# Designing a nanobody against an amino acid-binding protein from Microlunatus

Target sequence: MTTYAITVVATDQPGIIARVAEALATEQLNLADSSMTVLHGQLAMTLICAGDTELERVRSAMNAAAGDDLIIHVHPVPDSGSAAVAGSPYLLTVHGADRLGIVAALTGVIANAGGNITDLSTHLAGELYALTAEVDLPADAELSEVRTEVDAAAARLGVDAWLQPVEQDEL

Starting nanobody: QVQLQESGGGLVQAGGSLRLSCVASGRISRSTEMVWFRQAPGKERKFVAAIYRSDTGYAESVKGRFTISRDNAKNTVHLQMNSLKPEDTAVYYCHSFDRRTGEDYWGKGTQVTVSS

All structures and binding effects described here are computed predictions, not laboratory measurements.

## Step 1

What happens when the nanobody receives p.Arg30Phe, p.Arg53Pro and p.Gly102Asn? In sequential numbering along the chain, these sit in CDR1, CDR2 and CDR3. Neither arginine has a lasting contact with the target, and Gly102 only grazes target His123.

The variant is predicted to bind much worse than the starting design, and it has no reliable placement on the target. The old contacts do not explain this, though proline could distort CDR2.

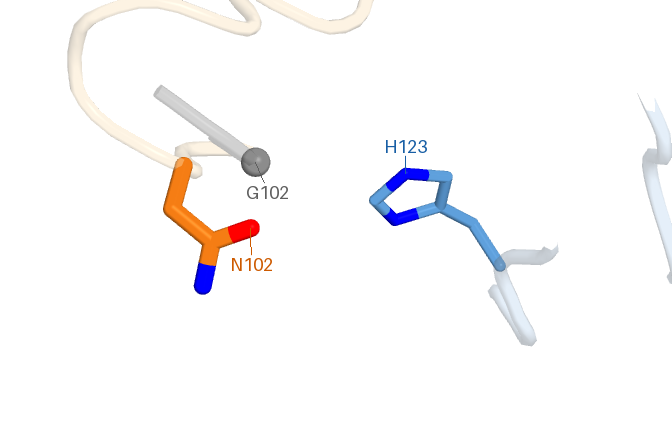
The p.Gly102Asn edit near target His123, overlaid on the earlier pose, with the old side chain gray, the new one orange and target residues blue. In every panel, a dashed line is a polar contact in that particular model; the description keeps to bonds found in a majority of the models.

## Step 2

How does the starting design respond to p.Val35Phe and p.Arg53His? Val35 in CDR1 rests against target His95, while Arg53 has no regular partner.

Together, the edits are predicted to diminish binding sharply. No dependable binding position emerges. A phenyl ring may be too bulky for the space valine fills, but the two edits cannot be separated.

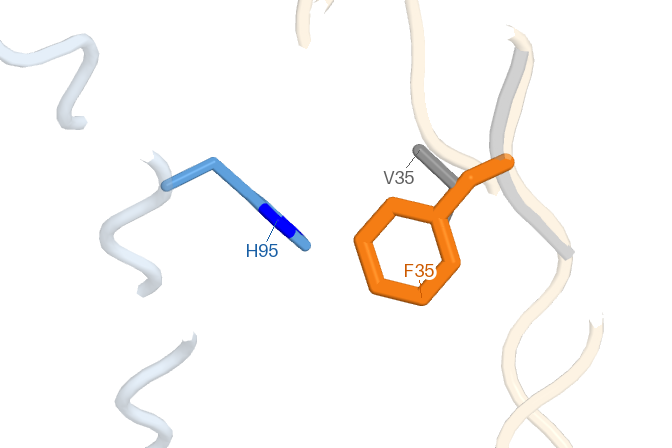
The p.Val35Phe edit beside target His95, overlaid on the earlier pose.

## Step 3

What do p.Ala50Val, p.Ser54Arg and p.Asp55Leu do in CDR2? Ala50 lies against target Trp162, and Ser54 has no consistent contact. Asp55 touches target Leu91 and hydrogen-bonds to Trp162.

Binding is predicted to be much worse, and the arrangement of the complex becomes uncertain. All three side chains grow, so crowding is plausible.

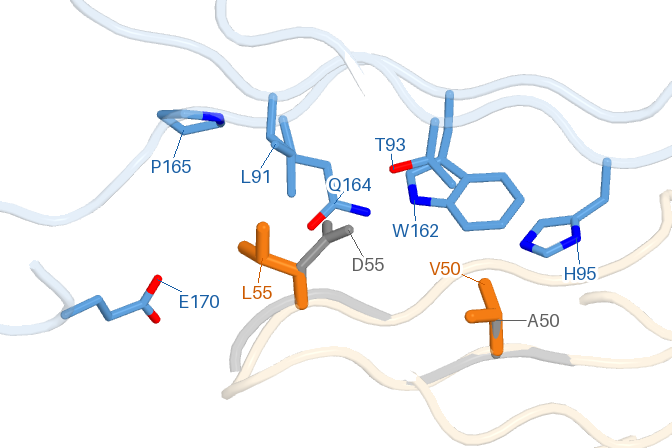
The p.Asp55Leu and p.Ala50Val edits near target Leu91, His95 and Trp162, overlaid on the earlier pose.

## Step 4

What follows from p.Ala50Ile with p.Gly102Ala? Ala50 sets its methyl group against target Trp162, and Gly102 brushes target His123.

This pair is predicted to bind far worse, with no trustworthy pose. As with valine, a branched side chain at position 50 may push the nanobody away from the tryptophan, although the CDR3 edit could also contribute.

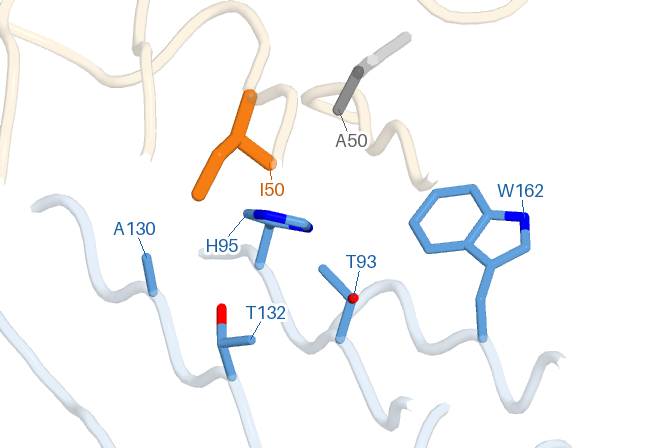
The p.Ala50Ile edit near target Thr93, His95 and Trp162.

## Step 5

What is the effect of p.Glu33Trp, p.Phe97Asn and p.Arg99Glu? Glu33 in CDR1 hydrogen-bonds to target His95. In CDR3, Phe97 leans on target His123, while Arg99 forms a salt bridge with target Asp119 and touches Thr132.

The combination is predicted to diminish binding greatly. Its position on the target is unresolved. Losing the contacts with both histidines could matter, as could placing a negative charge near Asp119.

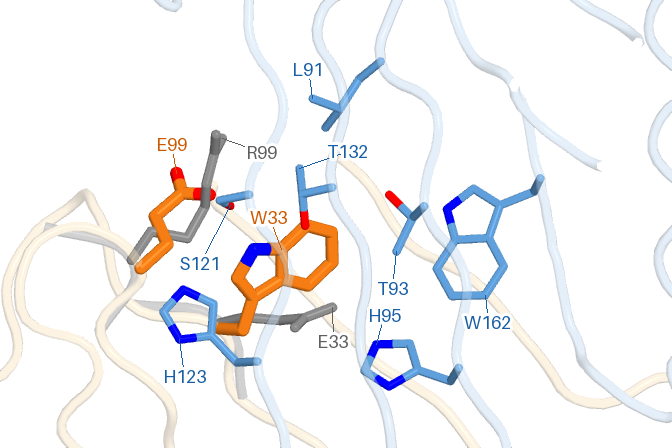
The p.Arg99Glu and p.Glu33Trp edits near target His95, Ser121 and Thr132, overlaid on the earlier pose.

## Step 6

How do p.Glu33Ser, p.Gly57Val and p.Ala59Asn affect the design? Glu33 supplies the hydrogen bond to target His95. In CDR2, Gly57 and Ala59 lightly touch target Trp162 and Asp160, respectively.

The resulting nanobody is predicted to bind much worse and finds no convincing pose. Serine may be too short to reach His95, and the larger CDR2 residues may crowd the target strand.

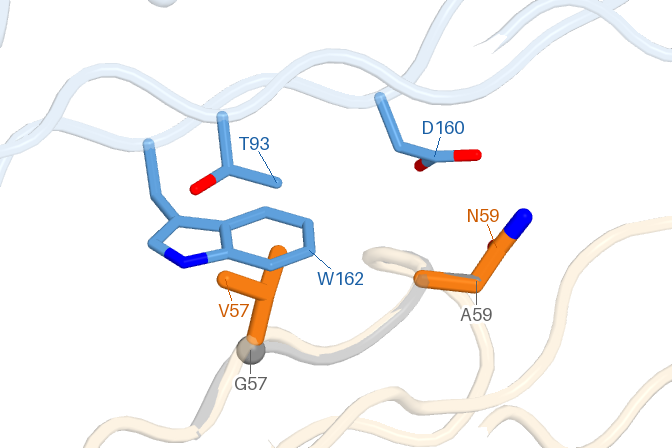
The p.Gly57Val and p.Ala59Asn edits near target Asp160 and Trp162, overlaid on the earlier pose.

## Step 7

What comes of pairing p.Ser54Val with p.Gly102Ala? Ser54 holds no persistent contact, and Gly102 just reaches target His123.

These edits are predicted to diminish binding severely, leaving the placement in doubt. The contacts offer little explanation, and a change in loop shape is only a guess.

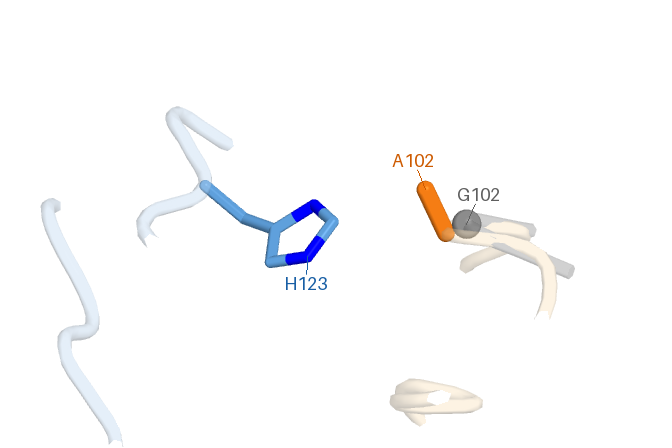
The p.Gly102Ala edit near target His123, overlaid on the earlier pose.

## Step 8

How does the nanobody fare with p.Tyr58Arg and p.Arg99Leu? Tyr58 in CDR2 skims target Asp160 and Trp162. Arg99 pairs with target Asp119 and lies against Thr132.

It is predicted to bind far worse, without a well-defined complex. Leucine cannot form the salt bridge, but the loss could equally come from replacing Tyr58, which may support the nanobody's own fold.

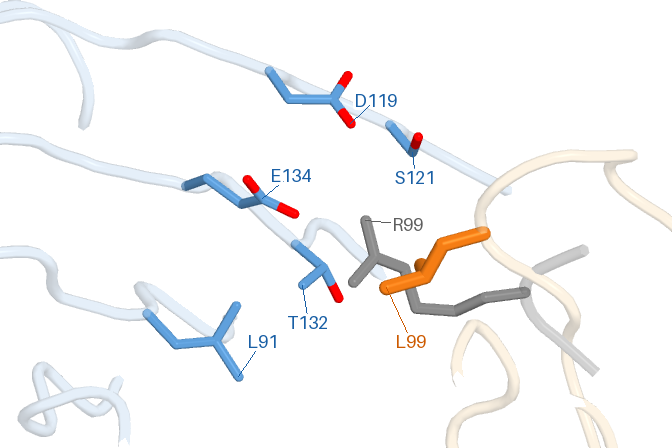
The p.Arg99Leu edit near target Asp119, Ser121 and Thr132.

## Step 9

What do p.Arg30Lys and p.Arg99Ser bring? Arg30 has no stable partner on the target, whereas Arg99 contacts target Asp119 and Thr132.

Here the design is predicted to bind much worse, and no reliable pose is found. Lysine keeps the charge at position 30, which casts suspicion on Ser99, but this does not establish that position 99 needs arginine.

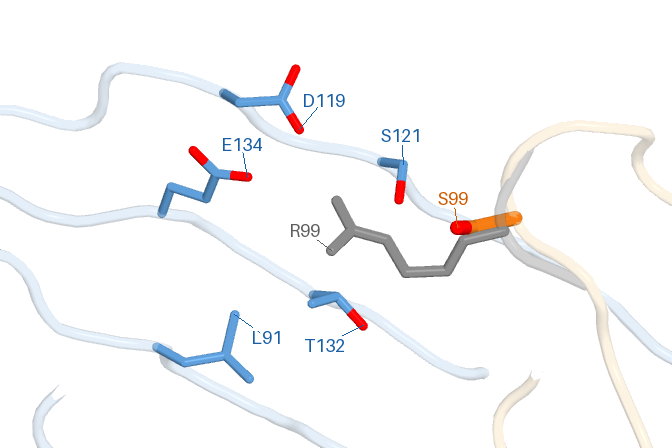
The p.Arg99Ser edit near target Asp119, Ser121 and Thr132, overlaid on the earlier pose.

## Step 10

What results from p.Ser54Gly, p.Gly102Arg and p.Asp104Glu? Ser54 has no regular contact. In CDR3, Gly102 grazes target His123 and Asp104 grazes target Ala125.

The three edits are predicted to boost binding greatly. This becomes the best design so far, and all three are carried forward.

Arg102 lies against target Leu39 and hydrogen-bonds to Ser121 and the backbone of Thr122. Glu104 brushes target Leu124, Ala125 and Gly126, while Gly54 still has no lasting contact. Elsewhere, nanobody Tyr52 meets target Thr132, Arg53 forms a salt bridge with target Glu134, and the nanobody's own His95 meets target Ala125. Nanobody Glu44 is no longer close to the like-charged target Glu127. Two contacts are lost: Thr56's backbone hydrogen bond with target Gln164, and Trp106's contact with target Leu128.

Arginine plausibly suits this strand because it combines a long, partly nonpolar stem with a hydrogen-bonding tip. Still, the gain belongs to the edits as a group.

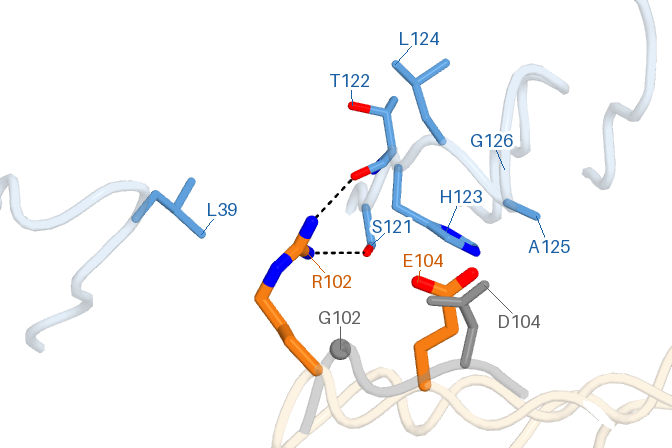
The p.Gly102Arg and p.Asp104Glu edits near target Leu39, Ser121, Thr122 and Ala125.

## Step 11

How does the best design so far respond to p.Tyr52Trp and p.Glu104Val? Tyr52 in CDR2 rests on target Leu91 and Thr132, and Glu104 skims target Leu124 through Gly126.

The variant is predicted to bind much worse and has no dependable placement. Tryptophan's double ring may be too large for this site, or valine may disturb CDR3.

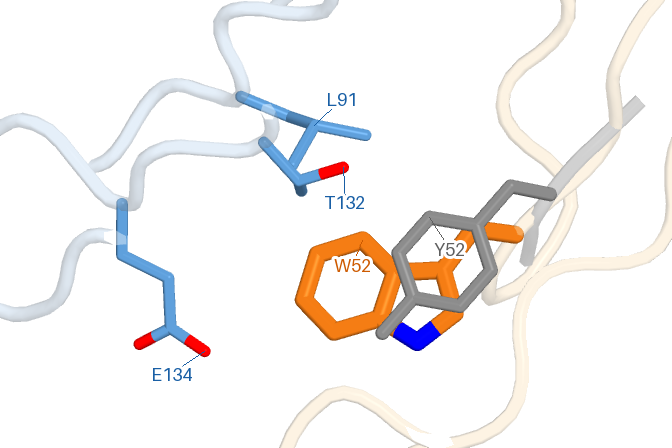
The p.Tyr52Trp edit near target Leu91, Thr132 and Glu134.

## Step 12

What changes with p.Tyr52Phe and p.Arg53Gln? Tyr52 contacts target Leu91 and Thr132, and Arg53 forms the salt bridge with target Glu134.

Binding is predicted to stay about the same, so neither edit is kept. Phe52 retains only the Leu91 contact, Gln53 just reaches Leu91, and nanobody Arg99 gains a hydrogen bond to target Thr132. The tyrosine hydroxyl and the Glu134 salt bridge seem dispensable here, though the new bond may compensate.

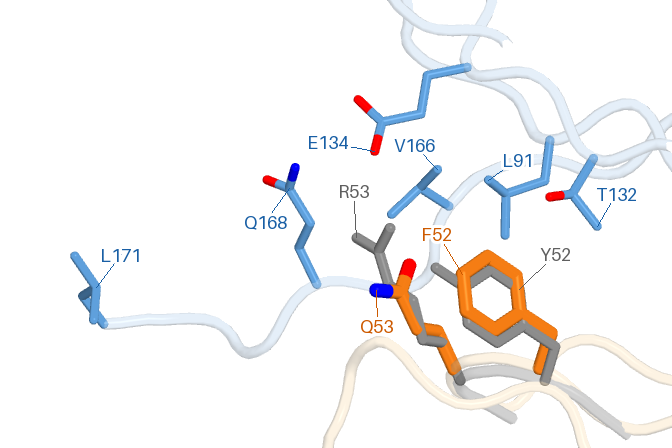
The p.Arg53Gln and p.Tyr52Phe edits near target Leu91, Thr132 and Glu134.

## Step 13

Where do p.Val35Leu, p.Phe97Met and p.Glu104Phe lead? Val35 sits against target His95 and Phe97 against target His123. Glu104 lightly touches target Leu124 through Gly126.

They are predicted to diminish binding markedly, and the pose becomes uncertain. All the new residues are hydrophobic, but shape may matter more: leucine is larger than valine, and methionine offers no flat ring to His123. Losing the charge at position 104 is another possible cause.

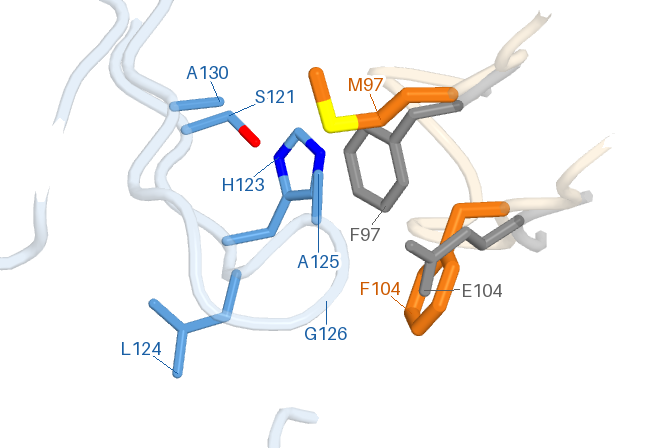
The p.Phe97Met and p.Glu104Phe edits near target His123, Leu124 and Ala125, overlaid on the earlier pose.

## Step 14

What happens with p.Asp55Val and p.Arg99Gly? Asp55 now hydrogen-bonds to target Trp162 and touches Gln164. Arg99 forms a salt bridge with target Asp119, contacts Ser121 and Thr132, and hydrogen-bonds to the Thr132 backbone.

The pair is predicted to bind better than the best design so far, and both edits are carried forward. Val55 nestles against target Leu91 and Gln164, while Gly99 only brushes Ser121. Nanobody Arg53 gains contact with target Leu91 and a hydrogen bond to the backbone of target Glu170.

A compact nonpolar side chain may suit Leu91 better than a charge, and glycine may let CDR3 settle differently. Neither effect is isolated, but this design evidently does without the Asp119 salt bridge.

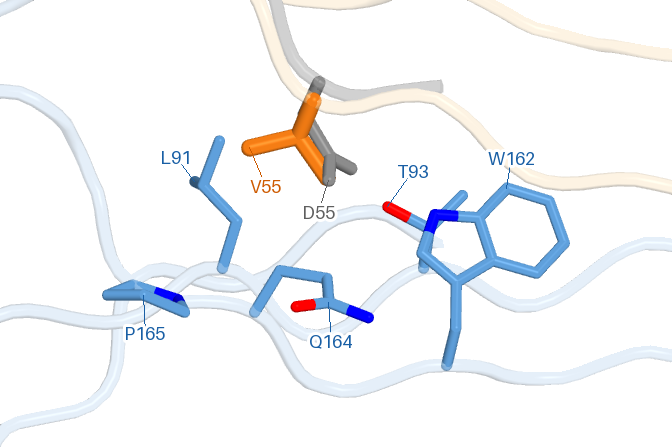
The p.Asp55Val edit near target Leu91, Trp162 and Gln164.

## Step 15

How do p.Ala50Ser and p.Thr56Val alter CDR2? Ala50 lies against target Trp162, which Thr56 only grazes.

Predicted binding is much worse than for the best design so far. Ser50 gives up the Trp162 contact and just reaches target His95. Val56 makes a backbone hydrogen bond with target Gln164, but nanobody Glu60 loses its own with target Asp160. Taken with the valine and isoleucine variants, this suggests that position 50 needs to be both small and nonpolar.

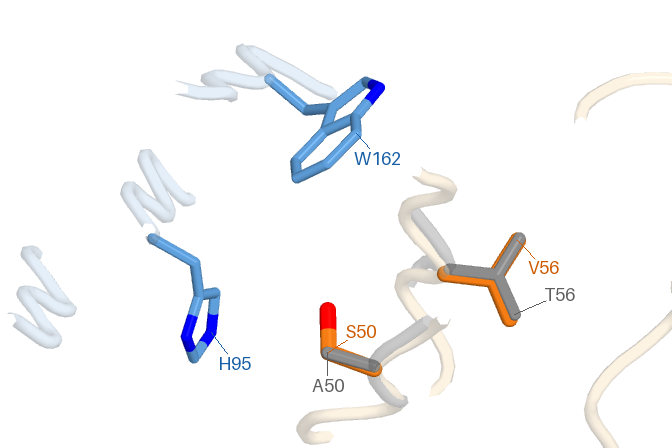
The p.Ala50Ser and p.Thr56Val edits near target His95 and Trp162.

## Step 16

What is the effect of p.Tyr52His and p.Tyr58Asp? Tyr52 rests on target Leu91 and Thr132, and Tyr58 skims target Asp160 and Trp162.

The edits are predicted to leave binding essentially unchanged and are not kept. Both new residues preserve the old contacts. A single aromatic ring appears sufficient at position 52, and position 58 seems not to require one.

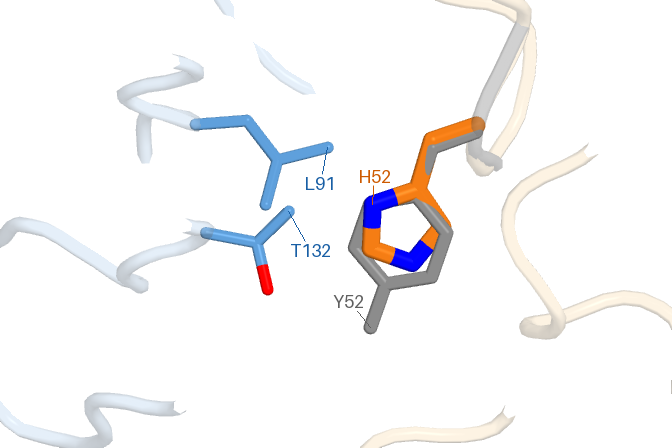
The p.Tyr52His edit near target Leu91 and Thr132.

## Step 17

What do p.Thr56Lys, p.Gly57Lys and p.Tyr58Arg do together? All three original CDR2 residues lightly touch target Trp162, and Tyr58 also brushes Asp160.

This variant is predicted to bind far worse, with no credible pose. A run of long, positive side chains may crowd Trp162 or disrupt the nanobody's strand. Both variants carrying Arg58 lose ground, but each has other edits too.

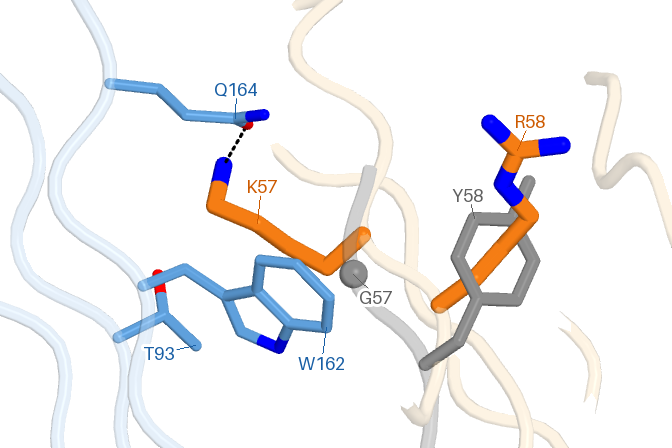
The p.Gly57Lys and p.Tyr58Arg edits near target Thr93, Trp162 and Gln164.

## The final design

The best design overall comes from step 14 and carries p.Ser54Gly, p.Asp55Val, p.Arg99Gly, p.Gly102Arg and p.Asp104Glu. It is predicted to bind much better than the starting nanobody, with moderate confidence in the modelled interface.

Final sequence: QVQLQESGGGLVQAGGSLRLSCVASGRISRSTEMVWFRQAPGKERKFVAAIYRGVTGYAESVKGRFTISRDNAKNTVHLQMNSLKPEDTAVYYCHSFDGRTREEYWGKGTQVTVSS

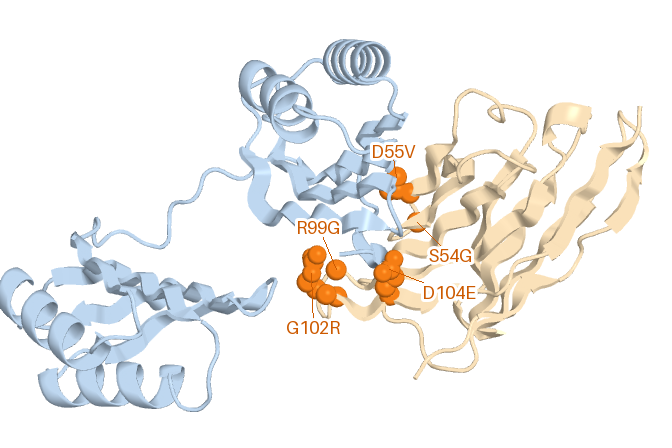
The final complex, with the target pale blue, the nanobody pale orange and side chains that differ from the start shown as orange spheres.

## What this target wants from a binder

The predictions favor a close fit across the target's strands, though every inference about a single position rests on combined edits.

Around target His95 and Trp162, they favor the hydrogen-bonding Glu33, compact Val35 and small, nonpolar Ala50. Framework Phe47 covers both target residues, and Glu60 makes a backbone hydrogen bond with target Asp160. Beside target Leu91, they favor a single aromatic ring at position 52 and valine at 55, with glycine at the neighboring position 54. Nanobody Arg30 and Arg53 reach target Glu170, although Arg53 appears replaceable by glutamine in an earlier design.

Along target Ser121 to Leu128, the favored CDR3 has aromatic Phe97 against His123 and a long hydrogen-bond donor, Arg102, reaching Ser121 and Thr122. Gly99 and acidic Glu104 accompany them. Nanobody Phe37, Arg45, His95 and Trp106 cover target Ala125 and Leu128 between them.

The predictions argue against enlarging positions 35 or 50, making 50 polar, replacing Glu33 or Phe97, putting tryptophan at 52 or a hydrophobic residue at 104, and filling 56 to 58 with long, positive side chains.